# A minibinder at the tryptophan face of AlpA

A tryptophan projects from a helix of the bacterial protein AlpA, flanked by small side chains, with lysines and arginines farther out. An 82-residue helical minibinder is modelled against this surface, and each of its mutants is compared with the running best. Every structure and effect described here is computed, and none comes from a binding measurement.

Target sequence: MNHTPYGKIPENGFIRQKQLMPCLPFSSATLWRRIAAGEFPKPIKISARITAWRVEEVKEWICKQCAH

Starting binder: PSKEEELQRKMNEMGDDLEAGQEYVEKSGEEEVAARTIIDNLEDKLSKKDIEKTFNFLLRRARKRPKLRRLAKLIIKLYKNQ

Folding the sequences together gives this model.
Amino acid sequence: MNHTPYGKIPENGFIRQKQLMPCLPFSSATLWRRIAAGEFPKPIKISARITAWRVEEVKEWICKQCAH
Amino acid sequence: PSKEEELQRKMNEMGDDLEAGQEYVEKSGEEEVAARTIIDNLEDKLSKKDIEKTFNFLLRRARKRPKLRRLAKLIIKLYKNQ
């Protein structure tokens, strides 16, 4: 099985931090601080044990960085 | 970098994660969301053996900050109960 480090964001649905971090240019601590500042989408509780981000929101954030 | 240096770097990153997560909790009230997300990051970065060492490190880093220590204890509790 091919393991790629560049990160893969699903077309839709949810993404957990393990899959998200390789797609981002900063540390997890920076991620949290951006979330707290309203500068990155908040995670959501999908179930009692699962927290994730909506892929649509992550893609929107990434697109804004590309427009720079 | 040696294995020891790499572990210390990862533990420092998790300490920074804890502090930043607490800032999120103070604005959102979502302590369990923060704790679960930090657990995911711990499991991604560290072996089970090193996670136990990291818990001790986090408790020490939070020693003088009651709210931060509360989040660290929640992380440990949830990790051990899964």

The tryptophan is AlpA Trp32. The binder's first helix lies along AlpA Ser28 to Ala36, while its second also touches the tryptophan and reaches from AlpA Arg16 and Lys18 to Lys45 and Arg49.

## The Ser28 patch and the charged rim

The first mutant combines D17M, A20V, E32W and R36W. Binder Asp17 hydrogen-bonds to AlpA Ser28 and the Ala29 backbone, and binder Ala20 rests against AlpA Ala29, Trp32 and Arg33. Binder Glu32 pairs with AlpA Lys45, while binder Arg36 lies against the like-charged AlpA Arg49. The modelled interaction gets weaker. No reliable pose emerges, and the loss cannot be assigned to any one substitution.

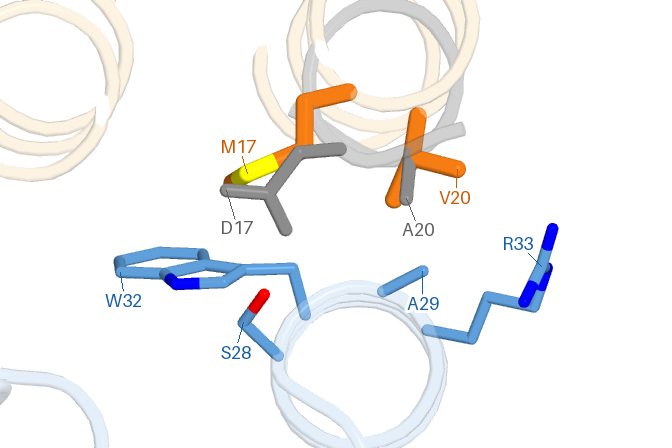
Binder A20V and D17M beside AlpA Ser28, Ala29, Trp32 and Arg33, with old side chains gray, new ones orange and target residues blue. Here and below, any dashes link polar atoms that lie close in one sampled model; the discussion ignores those that don't recur across predictions.

D17E lengthens the acid that bonds to AlpA Ser28 and Ala29 by one carbon. The prediction is essentially unchanged, and the starting design stays. The pose is too uncertain to say whether glutamate keeps those bonds.

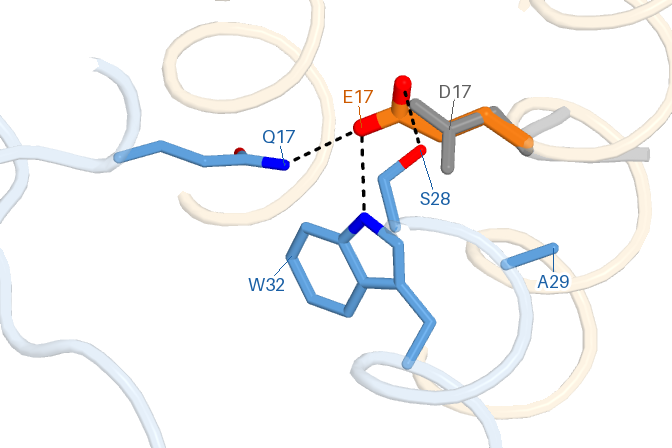
Binder D17E with AlpA Gln17, Ser28, Ala29 and Trp32.

Next come E23A, R36N, N41I and N56S together. Binder Glu23 forms a salt bridge with AlpA Arg33, binder Arg36 meets AlpA Arg49, and binder Asn41 hydrogen-bonds to AlpA Ser28; binder Asn56 has no lasting target contact. The set is predicted to be harmless, but offers no gain and is dropped. Binder Asn36 bonds to AlpA Thr51 and the Ala48 backbone, and binder Ile41 lies against AlpA Gln17 and Ser28. These contacts may offset the lost salt bridge.

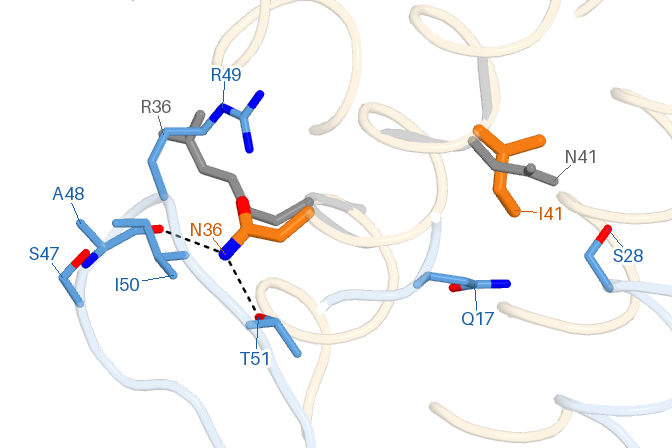
Binder R36N and N41I with AlpA Gln17, Ser28 and Ser47 through Thr51.

D17W puts a large aromatic ring where the aspartate meets AlpA Ser28 and Ala29. It comes out behind in the prediction. There is no trustworthy pose, but tryptophan cannot accept hydrogen bonds as a carboxylate does, and it may be too bulky here.

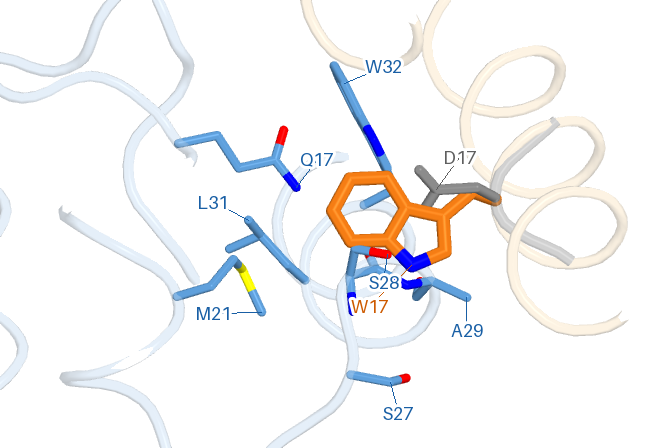
Binder D17W, laid onto the earlier design's pose, among AlpA residues including Gln17, Ser28, Ala29 and Trp32.

D17A trims the same hydrogen-bonding side chain to a methyl group. This is expected to reduce affinity. The binder's placement is again unsettled, but a loss with so small a residue suggests that the polar group itself matters.

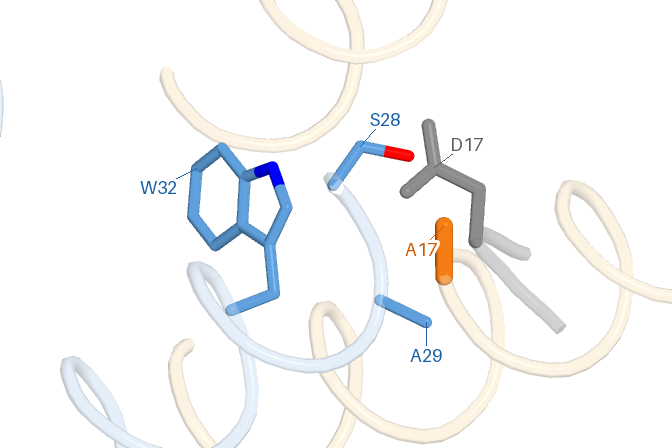
Binder D17A next to AlpA Ser28, Ala29 and Trp32.

## The second helix against Trp32

A34T enlarges a binder alanine that only grazes AlpA Trp32. The modelled interface improves greatly, and this mutant becomes the running best. Binder Thr34 now sits against the ring, as does binder Ile38, while binder Val33 reaches AlpA Thr51 and binder Arg36 meets AlpA Ala48. The branched side chain probably fills a gap and helps seat the whole helix.

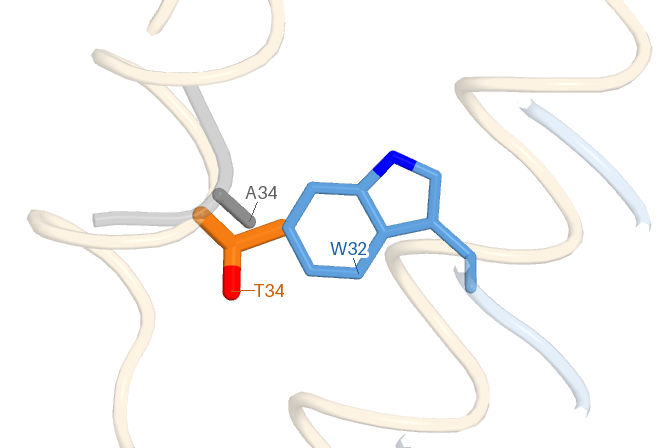
Binder A34T beside AlpA Trp32.

T34N exchanges that threonine, in contact with AlpA Trp32, for an amide. The substitution is predicted to be harmful. Binder Asn34 scarcely reaches the ring, and binder Ala20 loses touch with it. Asparagine is more polar and lacks threonine's methyl group, so it probably makes a poorer partner for an aromatic surface.

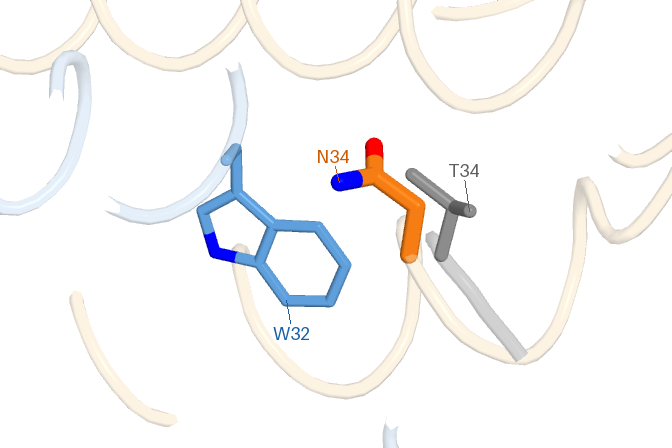
Binder T34N beside AlpA Trp32.

N41M replaces a binder asparagine that touches AlpA Gln17 and hydrogen-bonds to Ser28. The modelled interaction gets stronger, and N41M joins A34T in the running best. The methionine contacts both residues and extends to AlpA Trp32, which suggests that a long, flexible, nonpolar chain suits this space. New hydrogen bonds also link binder Asp44 to AlpA Gln17 and binder Lys45 to AlpA Ser28.

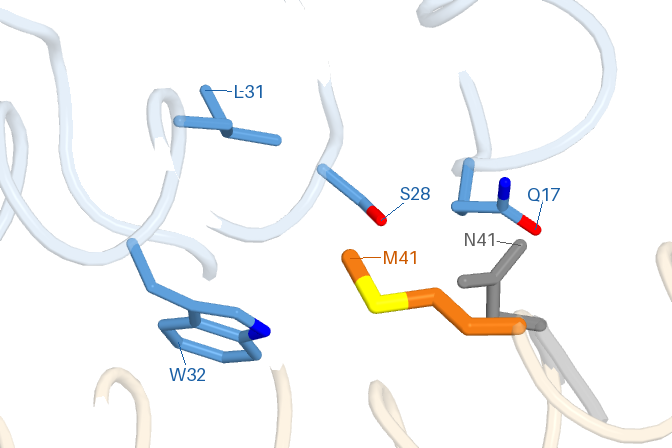
Binder N41M with AlpA Gln17, Ser28, Leu31 and Trp32.

## The polar flanks, from Gln17 to Thr51

D17E is now made in this background, where binder Asp17 keeps its hydrogen bonds and also leans on AlpA Ser28 and Trp32. The modelled interface deteriorates sharply, leaving no dependable pose. The same substitution is neutral in the starting design, so perhaps a more closely fitted interface has less room for a displaced charge.

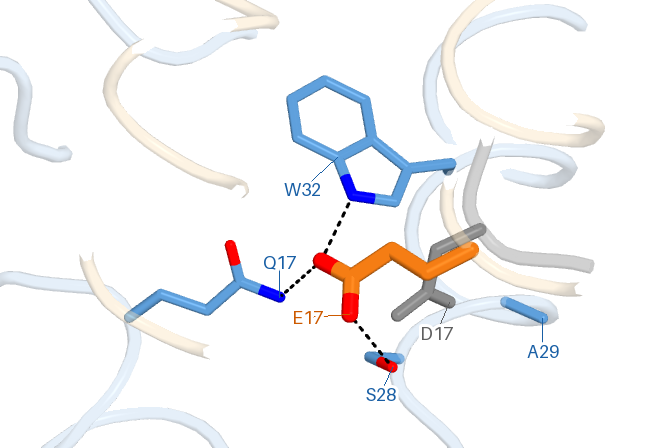
Binder D17E near AlpA Gln17, Ser28, Ala29 and Trp32.

R36N, on its own, shortens a binder arginine that lies along AlpA Arg49 and bonds to the Ala48 backbone. It comes out far behind in the prediction. Asparagine preserves both interactions, so the local contacts do not explain the result. Elsewhere, salt bridges form to AlpA Arg33 and Lys45 while binder Asp17 and Ala20 leave the tryptophan, possibly reflecting a shift of the binder.

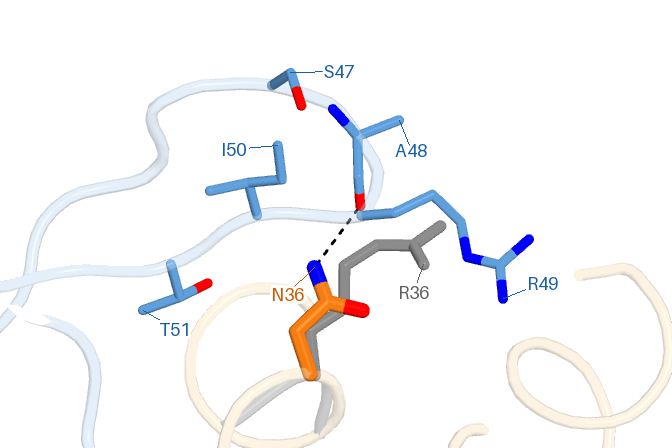
Binder R36N alongside AlpA Ser47, Ala48, Arg49, Ile50 and Thr51.

M41E puts an acid in place of the methionine touching AlpA Gln17, Ser28 and Trp32. This is expected to reduce affinity substantially. Binder Glu41 hydrogen-bonds to AlpA Gln17 and Trp32, but binder Asp44 loses its bond to that glutamine. The new bonds probably fail to repay the cost of stripping water from a charged group.

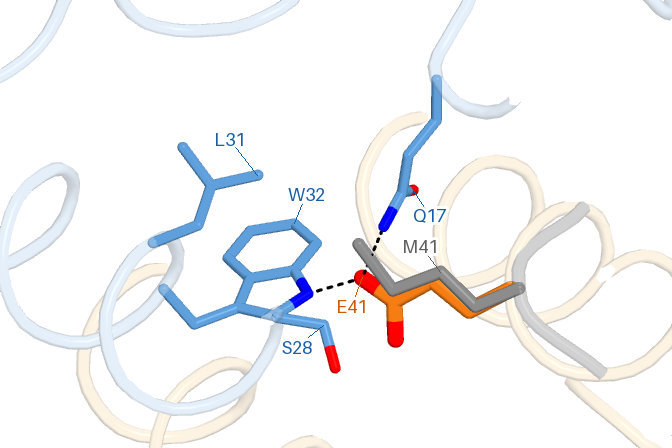
Binder M41E with AlpA Gln17, Ser28, Leu31 and Trp32.

Another mutant carries L7F, E19I, E23L and M41I. Binder Leu7 and Glu19 make no persistent target contact, binder Glu23 brushes AlpA Arg33 and Ala36, and binder Met41 spans AlpA Gln17, Ser28 and Trp32. The modelled interaction gets much weaker, and the binder cannot be placed with confidence. Losing methionine's reach, or losing acids opposite a basic surface, could contribute, but the effects cannot be separated.

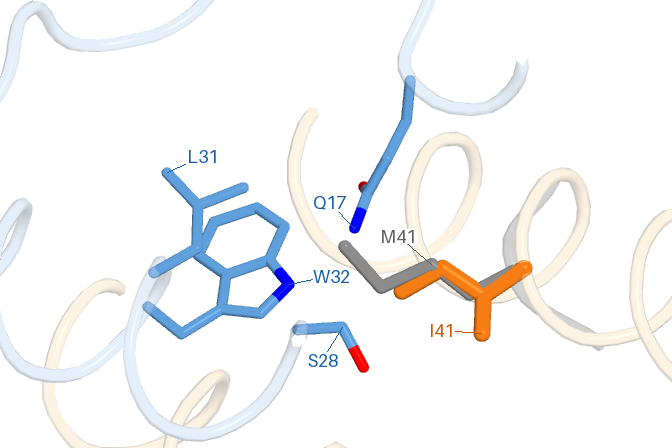
Binder M41I among AlpA Gln17, Ser28, Leu31 and Trp32.

T37A shrinks a binder threonine that contacts AlpA Trp32 and Trp53 and hydrogen-bonds to Thr51. It is predicted to be very harmful. Alanine still touches AlpA Trp32 and Thr51, but the side-chain bond is gone, and binder Asp17, Ala20 and Ile38 all lose contact with AlpA Trp32. In this background, the threonine seems to steady the packing around that ring.

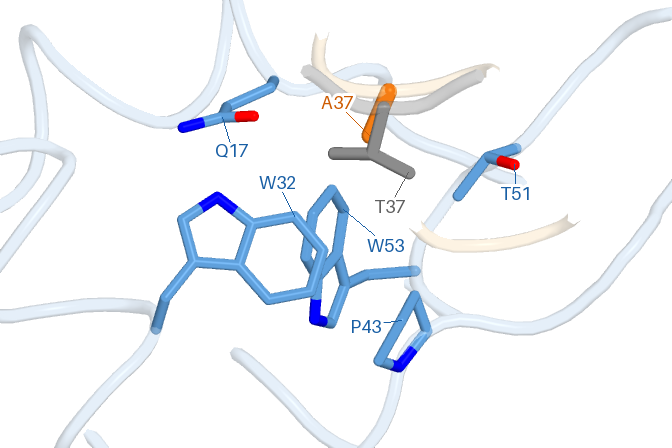
Binder T37A with AlpA Gln17, Trp32, Pro43, Thr51 and Trp53.

D17Q, T34V, R36N and T37A then arrive together. Binder Asp17, Thr34 and Thr37 all touch AlpA Trp32, with the aspartate bonded to AlpA Ser28 and Ala29 and the latter threonine to AlpA Thr51; binder Arg36 meets AlpA Ala48 and Arg49. The combination comes out ahead in the prediction, and all four substitutions pass into the running best.

Binder Gln17 hydrogen-bonds to AlpA Gln17 and Ser28, and joins binder Val34 and Ala37 against the tryptophan. The backbone of binder Val33 bonds to AlpA Thr51, binder Glu32 pairs with AlpA Lys45, and binder Met41 moves from AlpA Ser28 and Trp32 toward Lys18. Since R36N and T37A each fall far behind alone, context evidently matters. The neutral amide and the more hydrophobic valine may compensate for them, but neither is tested by itself.

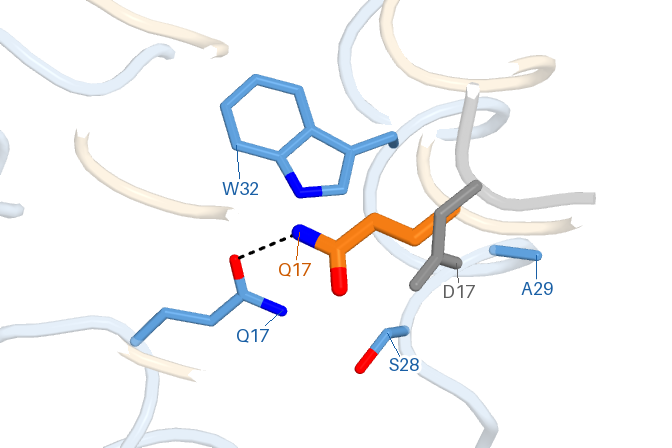
Binder D17Q facing AlpA Gln17, Ser28, Ala29 and Trp32.

## The strands and the Arg49 loop

Q17D, V33T, M41I and F55L make up the next mutant. Binder Gln17 bonds to AlpA Gln17 and Ser28, binder Val33 covers AlpA Pro43 and Lys45, and binder Met41 contacts AlpA Gln17, Lys18 and Met21; binder Phe55 has no regular partner on the target. The modelled interface deteriorates. Binder Asp17 regains AlpA Ala29 but gives up Gln17 and Trp32, binder Thr33 trades packing on AlpA Lys45 for Thr51, and binder Ile41 retains only AlpA Gln17. Thinner packing is a plausible cause, though no single substitution can be blamed.

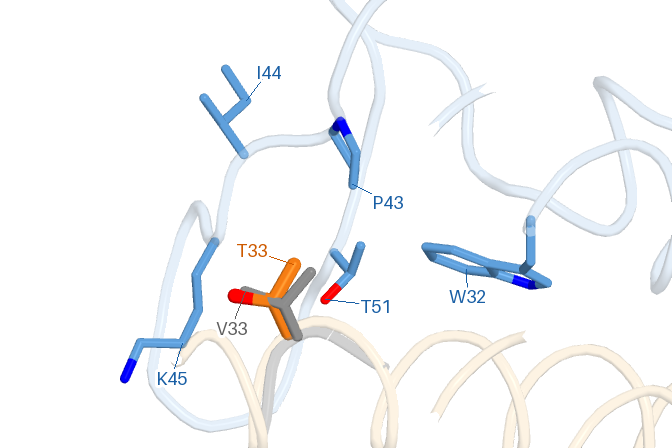
Binder V33T with AlpA Trp32, Pro43, Ile44, Lys45 and Thr51.

N81Y changes an asparagine in the binder's fourth helix that just skims AlpA Arg49. The mutant comes out level in the prediction and is not kept. The tyrosine finds no stable contact with the target, which probably explains why it matters so little.

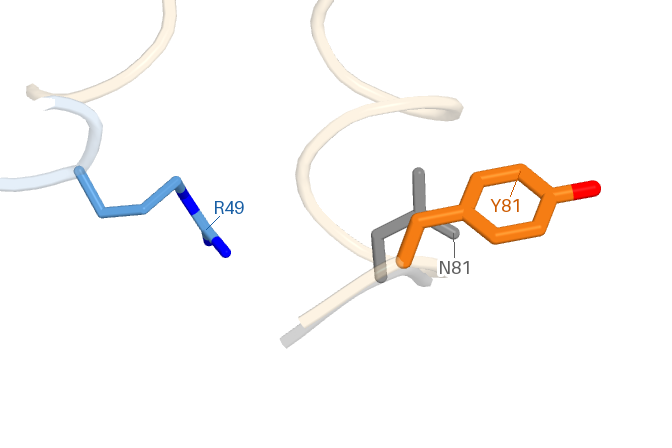
Binder N81Y shown with AlpA Arg49.

## The whole interface

The best design overall carries D17Q, A34V, R36N, T37A and N41M relative to the start. It comes out far ahead of that design in the prediction, with a confidently modelled interface.

Final binder: PSKEEELQRKMNEMGDQLEAGQEYVEKSGEEEVVANAIIDMLEDKLSKKDIEKTFNFLLRRARKRPKLRRLAKLIIKLYKNQ

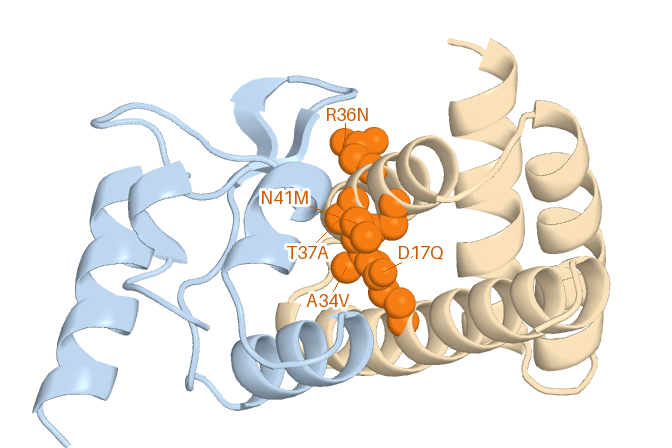
The final complex, with AlpA pale blue, the binder pale orange and side chains that differ from the start as orange spheres.

The predictions favor a binder that packs closely around AlpA Trp32. The clearest preference is at binder position 34, where a small branched residue, threonine or the final design's valine, meets the ring; alanine and asparagine fare worse than threonine. Binder position 41 favors flexible methionine and disfavors glutamate. Binder position 17 is best served by a hydrogen-bonding partner for AlpA Ser28, either aspartate or, in the final combination, glutamine. Alanine and tryptophan are disfavored there, and glutamate is neutral at best.

Around this core, the best model keeps binder Tyr24 on the target's helix, binder Val33 on AlpA Pro43, and binder Glu32 and Asp40 paired with AlpA Lys45 and Arg16, although none is tested alone. The predictions give no support to adding several hydrophobic residues at the expense of charged ones. They also argue against introducing binder Asn36 or Ala37 singly, since those residues are part of a gain only when they come together with binder Gln17 and Val34.